# Reading an antibody interface on a ribbon-helix-helix antitoxin

## How the starting design sits

The target is the antitoxin component of a toxin-antitoxin system, a ribbon-helix-helix domain protein from Capnocytophaga; the sequence shown may be one domain of it. In such systems, the antitoxin neutralises a partner toxin.

Target: MLLEEEFEKALSLKEEPKSSLLMIDLVLLARSENISDKEIKATLRHLFVKYYEEGNNNNGESRDKADKIADLLDAIEYDRV

The binder is an antibody Fv, a VH paired with a VL.

Starting design: VH: EVQLLESGGDLIQPGGSLRLSCAASGVDIDDYGMSWVRQAPGKGLEWVSIILLGDQTYYADSVKGRFTISRDNSKNTLYLQMHSLRAEDTAVYYCARVRPYYAMDVWGKGTTVTVSS VL: DIVMTQSPSFLSASVGDRVTITCRASQGIRKYLAWYQQKPGKAPKLLIQAISRLQSGVPSRFSGSGSGTEFTLTISSLQPEDFATYYCQQGSSSHWTFGQGTKVEIK

In silico complex, binder last:
């Protein structure tokens, strides 16, 4: 429901590592609210494509967001988060 | 275990049409991007097409306008519709599952398309 | 299109040798760089994604490094089963490209 909006808020923060740490905290929060890893990853994959596409047409900021999402998806899939 | 199995490769004359299928098991393909890659005899790998989440598609220039990538999520199957086939389309065609950073982590065994008179 | 150039195109080495294959991109590709191994008559197999992230089940003698436009695949101690062709691939642009391949033969 609100998970996509929360990830987008975290991605809009320009300050690192704060933005990346908040993304991790949102994954942990979503799990605590019984949102499945399948749903968390599906949301992140859709956001990845959005920002990757914007990066093709706009600027490096959207590609930076896509890269953060890709790193988080890898961390989830390899059980590092 | 995730598995991909291509089919539909054939011997066909120039100008002909074929549809390749890639049946997936152990994974739901609507959760991932999916790609087609081809390899002509004795040659390297050539990317053909990708379908992303949200069904955005991209094509190599060599096939754009002639090939259409699609999927049917109810059948868990990826397709490559090929029209106006040329001799240079002769290759083994692989389907692959796409990861973030756009690597292809699962590949099918390939299906062979031969275009000759 | 981003041109991916591998070097060398062909190499012959002995079991136990350290082998390095390089891949140069015509422009920056961030971390959208993968390495594949392909044996004759088989589909490619993903070895490394995101420059240096080793896939599950891939032996630790394989490693990747690099940044920007220059990347390397290293096999620290070549084994007989490493006889194959190796490809780099970029996924940074909307048109993906592979390097031309590096064929590794074992003496």
């Amino acid at each position: 429901m609100l998970l996509e909006e929360e990830f987008e808020k975290a991605l809009s923060l320009k300050e690192e590592p704060k933005s990346s740490l908040l993304m991790i905290d949102l994954v942990l929060l979503a799990r605590s609210e019984n949102i499945s890893d399948k749903e968390i990853k599906a949301t992140l994959r859709h956001l990845f494509v959005k920002y990757y596409e914007e990066g093709n047409n706009n600027n490096g900021e959207s590609r930076d967001k896509a890269d953060k999402i890709a790193d988080l998806l890898d961390a989830i899939e390899y059980d590092r988060v | 275990e995730v598995q991909l199995l291509e089919s539909g490769g054939d011997l066909i004359q120039p100008g002909g049409s074929l549809r390749l299928s890639c049946a997936a098991s152990g994974v739901d393909i609507d959760d991932y991007g999916m790609s087609w890659v081809r390899q002509a005899p004795g040659k390297g790998l050539e990317w053909v097409s990708i379908i992303l989440l949200g069904d955005q598609t991209y094509y190599a220039d060599s096939v754009k306008g002639r090939f259409t990538i699609s999927r049917d999520n109810s059948k868990n199957t990826l397709y490559l519709q090929m029209h106006s086939l040329r001799a240079e389309d002769t290759a083994v065609y692989y389907c692959a599952r796409v990861r973030p950073y756009y690597a292809m982590d699962v590949w099918g065994k390939g299906t062979t398309v031969t275009v000759s008179s | 299109d981003i041109v991916m150039t591998q070097s060398p195109s062909f190499l012959s080495a002995s079991v136990g040798d350290r082998v390095t294959i390089t891949c140069r991109a015509s422009q920056g590709i961030r971390k959208y760089l993968a390495w594949y191994q392909q044996k004759p008559g088989k589909a490619p197999k993903l070895l490394i994604q995101a420059i240096s992230r080793l896939q599950s089940g891939v032996p630790s003698r394989f490693s990747g490094s690099g940044s920007g436009t220059e990347f390397t695949l290293t096999i620290s101690s070549l084994q007989p089963e490493d006889f194959a062709t190796y490809y780099c691939q970029q996924g940074s642009s909307s048109h993906w490209t592979f390097g031309q391949g590096t064929k590794v033969e074992i003496k």

Residues are numbered sequentially along each chain. All structures and outcomes here are model predictions, not measurements, and experiments could disagree.

The starting design lies mostly against target helices. VH Tyr32 and Leu53 meet target Arg45, and VH Tyr58 meets Glu53. VH Tyr102 and VL Tyr32 pack on Phe48 and Tyr52. Further along, the target is acidic: VH Arg99 pairs with Asp74 and Glu77, VL Arg30 with Asp64 and Asp67, and VL Lys31 with Asp71. Each variant below is compared with the reference, the best design so far.

## Loop edges and central tyrosines

Start with two conservative swaps, VH Asp30 to Glu and VL Ser94 to Thr. Asp30 has no steady target contact, while Ser94 just grazes Tyr52 and Asn56. Is the variant a worse binder than the reference?

No, it is predicted to bind better, and it becomes the new reference. Neither new side chain changes its own contacts, though VL Arg53 now also packs on Asp74. The contacts do not really explain the gain, and the two swaps cannot be separated.

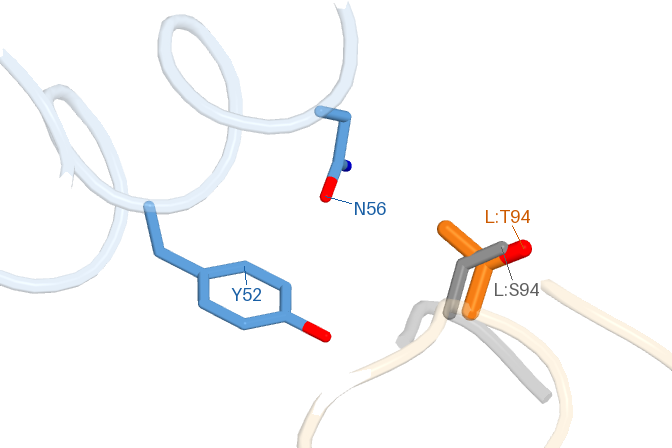
Close-up of VL Ser94 to Thr near target Tyr52 and Asn56, with the old side chain gray, the new one orange and target residues blue. In every panel, a dashed line is a polar contact in that particular model; only those that persist from model to model count as bonds in the text.

Next, VH Tyr101 to Phe is paired with VL Tyr32 to Arg. Tyr101 packs on Asp67, Ala70 and Asp71, and hydrogen-bonds to Asp71 and to the backbone of Asp67. VL Tyr32 packs on Phe48 and Tyr52 and hydrogen-bonds to Asp67. Does this pair reduce how well the binder holds the target?

Yes, the predicted hold is greatly reduced, so the reference stays. The model cannot place this variant reliably, leaving no new contacts to read. Both swaps remove a tyrosine hydroxyl near acidic residues, which may contribute, but the blame cannot be divided.

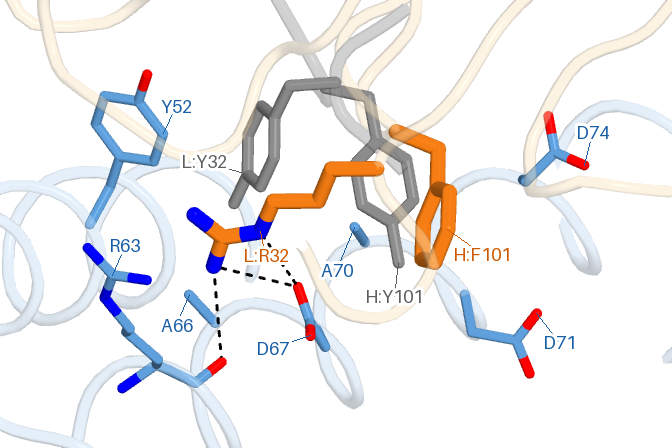
Close-up of VL Tyr32 to Arg and VH Tyr101 to Phe, with target Tyr52, Arg63, Ala66, Asp67, Ala70, Asp71 and Asp74.

Now VH Tyr58 to Asp comes with VL Leu54 to Met. Tyr58 packs on Glu53 and hydrogen-bonds to it; Leu54 offers a backbone hydrogen bond to Tyr78. Would you classify the effect on binding as increased, decreased or unchanged?

Decreased, by prediction, and the variant is set aside. Neither new residue keeps a steady contact. New links elsewhere, including a salt bridge from VH Asp31 to Lys38, do not make up for this. Asp58 would put a negative charge near the negative Glu53, a likely part of the problem, though Met54 may share it.

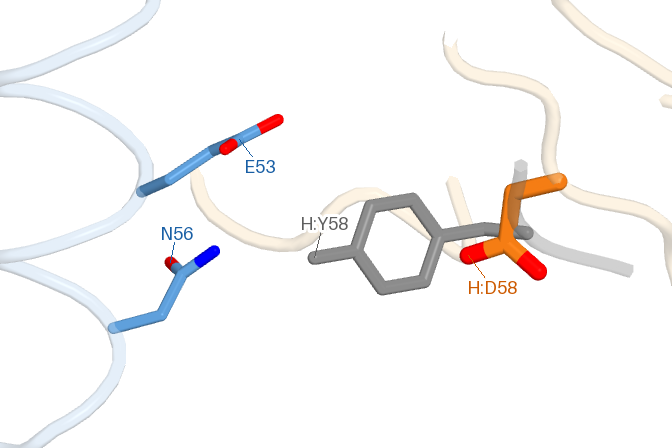
Close-up of VH Tyr58 to Asp, with target Glu53 and Asn56.

## Around Arg45 and the Phe48–Tyr52 patch

Here a single swap, VH Tyr32 to Trp, is tested. Tyr32 packs on Arg45 and also hydrogen-bonds to it. Can the swap be regarded as beneficial for engaging the target?

Yes, it is predicted to be beneficial, and Trp32 enters the reference. The hydrogen bond goes, but the packing on Arg45 remains. Tryptophan's larger aromatic surface probably outweighs the lost polar contact.

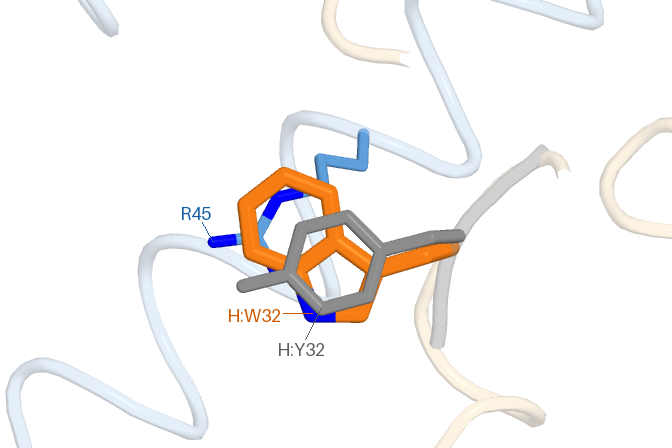
Close-up of VH Tyr32 to Trp beside target Arg45.

Another lone swap is VH Tyr102 to Ile, where the tyrosine packs on Phe48 and Tyr52. Does the variant bind worse than the reference?

No, the model expects it to bind about the same, so the reference is kept. Ile102 still packs on both aromatic residues, while small gains and losses appear around it. This patch seems to accept a bulky hydrophobic side chain without an aromatic ring.

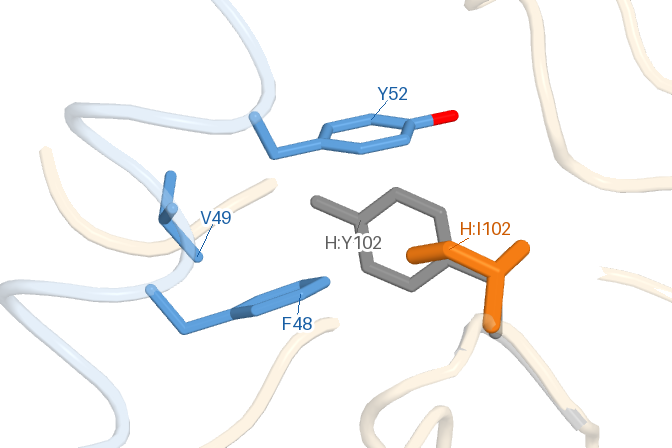
Close-up of VH Tyr102 to Ile, with target Phe48, Val49 and Tyr52.

VH Asp31 to Tyr is then joined by VL Lys31 to Asn. VH Asp31 lies loosely near Lys38, Ala42 and Arg45, whereas VL Lys31 forms a salt bridge with Asp71. Is the grip on the target weakened?

Yes, the modelled grip is much weaker, and the reference is unchanged. VH Tyr31 does pack on Ala42, but VL Asn31 finds no steady partner. Losing a positive charge opposite Asp71 is a plausible cause, although the VH swap was made at the same time.

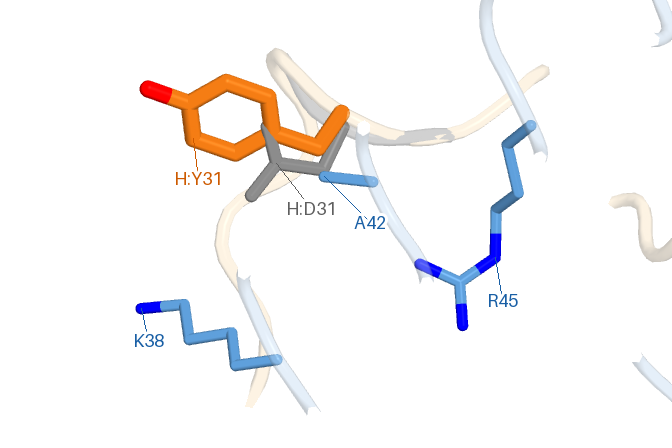
Close-up of VH Asp31 to Tyr, with target Lys38, Ala42 and Arg45.

## Glu53 and the acidic helix

Two charge-changing swaps come together: VH Tyr58 to Arg and VH Arg99 to Asp. Tyr58 packs on and hydrogen-bonds to Glu53; Arg99 forms salt bridges with Asp74 and Glu77. Is binding increased, decreased or unchanged?

Decreased, and by a wide margin in the prediction; the variant is dropped. No reliable placement emerges, so the new contacts are unknown. Asp99 would face acidic residues with a charge of the same sign, which probably hurts, but the role of Arg58 stays unresolved.

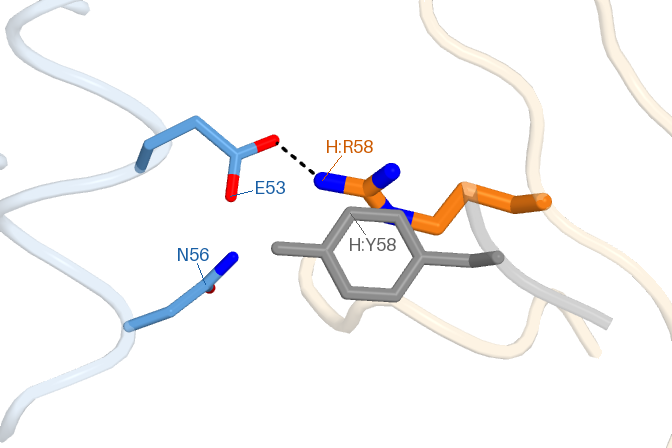
Close-up of VH Tyr58 to Arg, with target Glu53 and Asn56.

VH Tyr58 to Ala is now combined with VL Arg30 to Gln. Tyr58 has the same Glu53 contacts as before. Arg30 forms salt bridges with Asp64 and Asp67 and packs on Arg63, despite their like charges. Is this pair beneficial for engagement?

No, it is predicted to be strongly detrimental, and the reference stands. Again the model settles on no dependable pose. Alanine gives up the ring and hydroxyl, and glutamine gives up the positive charge; either loss could matter.

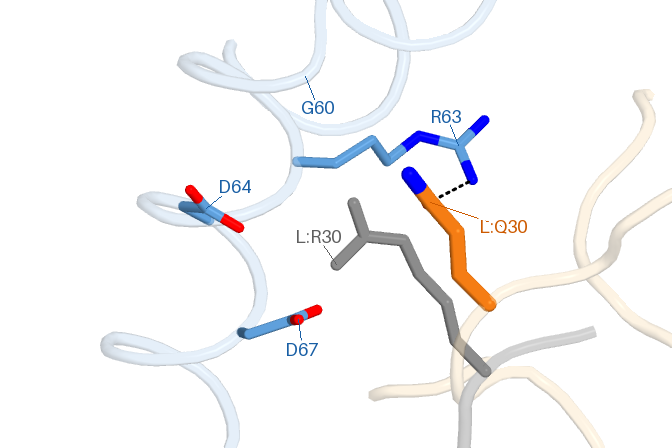
Close-up of VL Arg30 to Gln, with target Gly60, Arg63, Asp64 and Asp67.

VH Asp31 to Asn and VH Gln56 to Leu follow. Asp31 sits loosely by Lys38, Ala42 and Arg45, and Gln56 only brushes Glu53. Is the result a poorer binder than the reference?

No, it is predicted to bind better, and both swaps are carried forward. The binder shifts on the target. Asn31 now hydrogen-bonds to Arg45 and Glu77, and Leu56 packs on Val49, Tyr52 and Glu53. VH Glu30 gains a salt bridge with Arg45, while Trp32 moves from Arg45 to Asp74 and Glu77. Leu56 probably suits its partly hydrophobic surroundings, but the gain belongs to the pair.

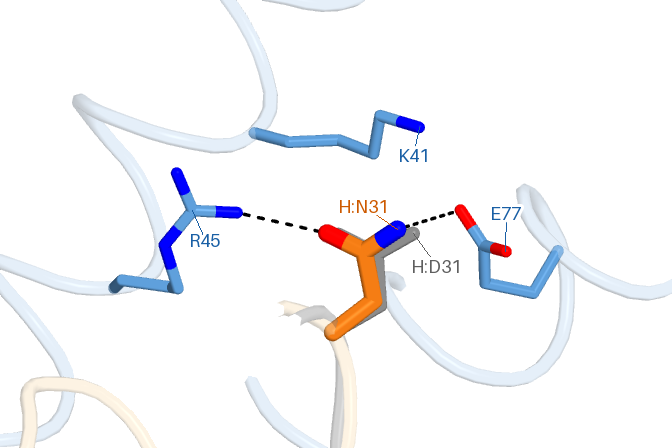
Close-up of VH Asp31 to Asn, the old binder laid onto the new pose, with target Lys41, Arg45 and Glu77.

## The third VH loop and its neighbours

In the shifted pose, VH Arg99 forms a salt bridge with Asp74, though it also lies near the like-charged Arg80. VH Tyr102 packs on Tyr52. The swaps are Arg99 to Tyr and Tyr102 to Gly. Do they loosen the hold?

Yes, the hold is predicted to loosen severely, and the reference remains. Tyr99 keeps a hydrogen bond to Asp74, but Gly102 touches nothing steadily. The pose shifts again, and Glu30 and Asn31 lose their polar links to Arg45. Exchanging a charge for a neutral ring and removing a side chain may both contribute.

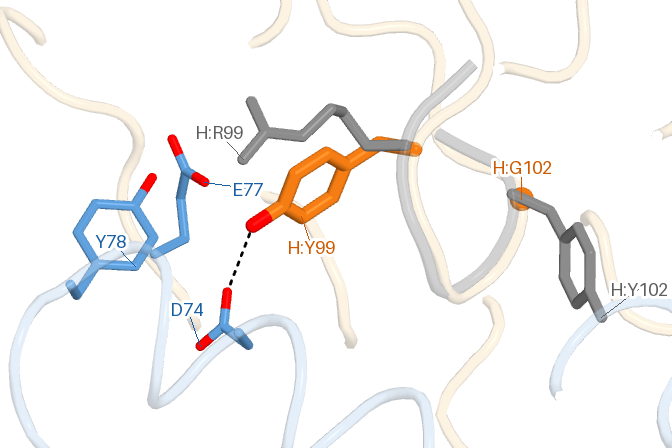
Close-up of VH Arg99 to Tyr and Tyr102 to Gly, the old binder laid onto the new pose, with target Asp74, Glu77 and Tyr78.

VH Tyr58, which now packs on Tyr52 and hydrogen-bonds to Asn56, is swapped to Trp. Alongside it, VL Arg30, in a salt bridge with Asp64, becomes Asn. How would you classify the effect?

Decreased, with a large predicted loss, so neither swap is kept. Trp58 merely skims Tyr52 and Asn56, and VL Asn30 has no steady contact. Extra aromatic size evidently does not preserve Tyr58's contacts, but the missing VL charge may matter as much.

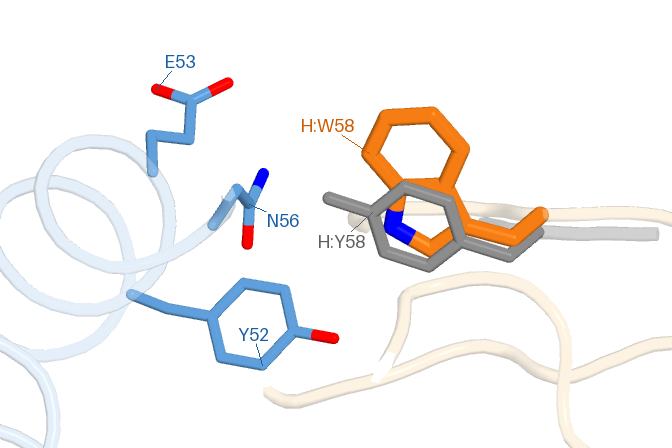
Close-up of VH Tyr58 to Trp, with target Tyr52, Glu53 and Asn56.

VH Arg97 to Ile and VH Tyr102 to Ser are tried together. Arg97 hydrogen-bonds to Tyr78, and Tyr102 packs on Tyr52. Is this a helpful change?

No, the model rates it as badly detrimental, and the reference is retained. Ile97 makes no steady contact, Ser102 scarcely reaches Tyr52, and the pose moves, costing the Glu30–Arg45 salt bridge. Serine is probably too small and polar to replace the tyrosine's packing, though Ile97 could also be at fault.

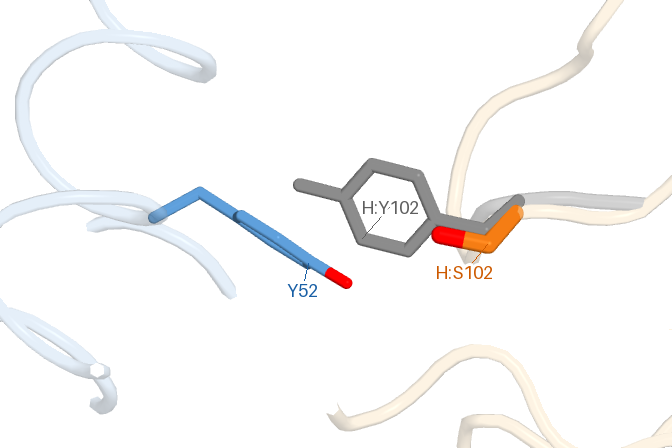
Close-up of VH Tyr102 to Ser, the old binder laid onto the new pose, with target Tyr52.

## The VL loops by Tyr52, Arg63 and Asp67

VL Ser92 to Gly is a swap on its own. Ser92 reaches Arg63 through a backbone hydrogen bond. Does the variant bind less well than the reference?

No, it is predicted to bind about as well, and the reference does not change. Gly92 stays near Arg63 but has no steady bond there. Since the original bond came from the backbone, the serine side chain probably adds little.

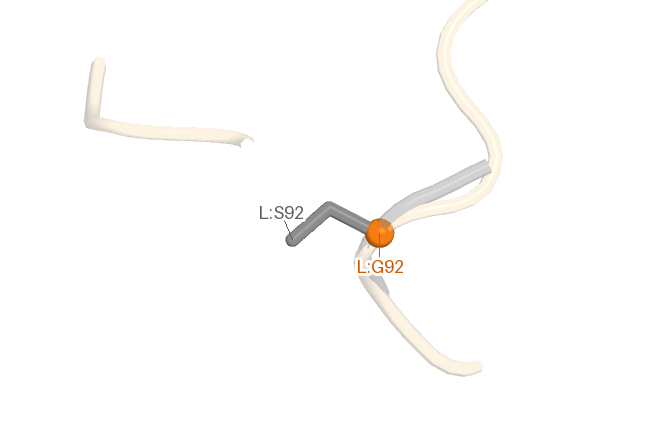
Close-up of VL Ser92 to Gly, with no target residue close enough to be drawn.

VH Leu52 to Phe is coupled with VL Lys31 to Arg. Leu52 packs on Tyr52, and Lys31 forms salt bridges with Asp64 and Asp67. Is the hold on the target reduced?

Yes, it is predicted to be far weaker, so the pair is rejected. Phe52 still packs on Tyr52, but Arg31 keeps only Asp67. VH Leu53 loses Ala70 and Leu73, and Pro100 loses Asp71. The bulkier Phe52 may disturb its neighbours, but these contacts do not fully account for so large a drop.

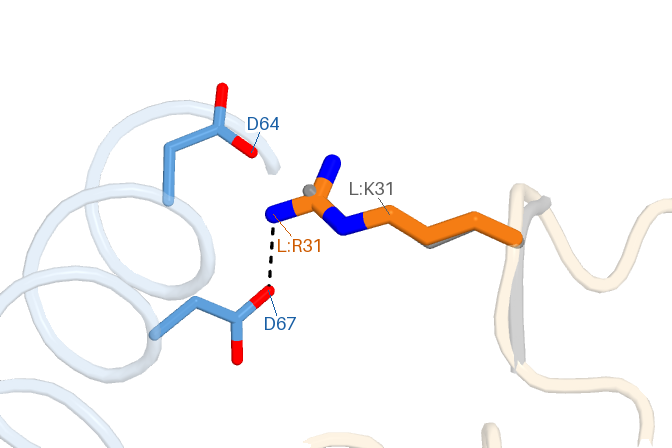
Close-up of VL Lys31 to Arg, with target Asp64 and Asp67.

VL Ser92 to Gly returns, this time with VL Thr94 to Ser. Ser92 has its backbone bond to Arg63, and Thr94 packs on Tyr52. Is binding increased, decreased or unchanged?

Unchanged, as far as the model can tell, so the reference is kept. Gly92 retains the backbone bond, while Ser94 only lightly meets Tyr52 and Asn56. Threonine's extra methyl group appears to matter little here.

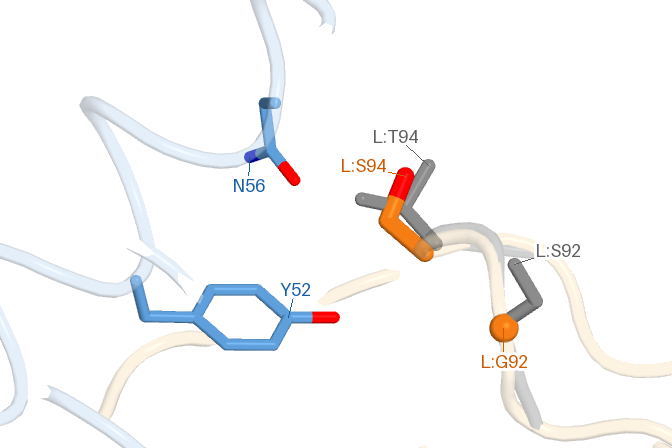
Close-up of VL Ser92 to Gly and Thr94 to Ser, with target Tyr52 and Asn56.

## The final design

The best design is therefore the one holding VH Glu30, Asn31, Trp32 and Leu56 with VL Thr94. It is predicted to bind far better than the starting design, with a confidently modelled interface.

Final design: VH: EVQLLESGGDLIQPGGSLRLSCAASGVDIENWGMSWVRQAPGKGLEWVSIILLGDLTYYADSVKGRFTISRDNSKNTLYLQMHSLRAEDTAVYYCARVRPYYAMDVWGKGTTVTVSS VL: DIVMTQSPSFLSASVGDRVTITCRASQGIRKYLAWYQQKPGKAPKLLIQAISRLQSGVPSRFSGSGSGTEFTLTISSLQPEDFATYYCQQGSSTHWTFGQGTKVEIK

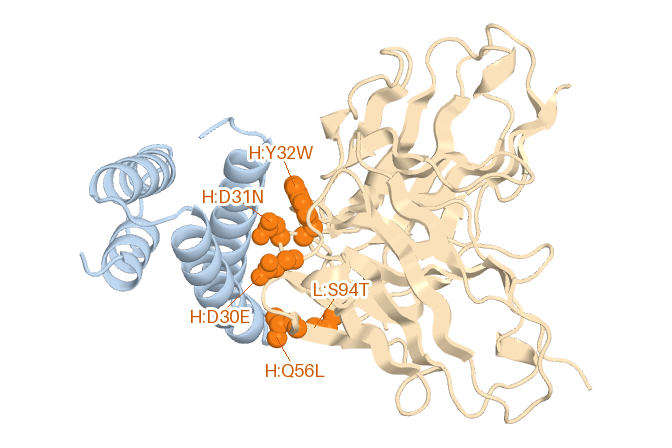
The whole final complex, target pale blue and binder pale orange, with side chains that differ from the start shown as orange spheres.

## What this target wants from a binder

The predictions favor positive charge facing the target's acidic helix residues. VH Arg99 meets Asp74, while VL Arg30 and Lys31 meet Asp64 and Asp67. Every variant that alters one of these is predicted to be far worse, including the charge-preserving Lys31 to Arg, but each carries a second swap. Keeping all three as they are is the cautious choice.

VH 32 favors a broad aromatic: tryptophan improves on tyrosine by itself. VH 58 favors tyrosine, since aspartate, arginine, alanine and tryptophan all accompany losses, again never alone. VH 102 needs bulk against Tyr52. Isoleucine serves about as well as tyrosine in the earlier pose, whereas glycine and serine appear only in failing pairs.

Leucine at VH 56 and asparagine at VH 31 are favored together, the first against Val49 and Tyr52, the second between Arg45 and Glu77. VH Tyr101 and VL Tyr32, both bonded to acidic residues, are best left alone, as is VH Arg97 beside Tyr78, though the evidence comes from paired swaps. VL 92 and 94 tolerate small residues. Above all, avoid negative charge facing the acidic helix, and avoid shrinking the side chains that cover Tyr52.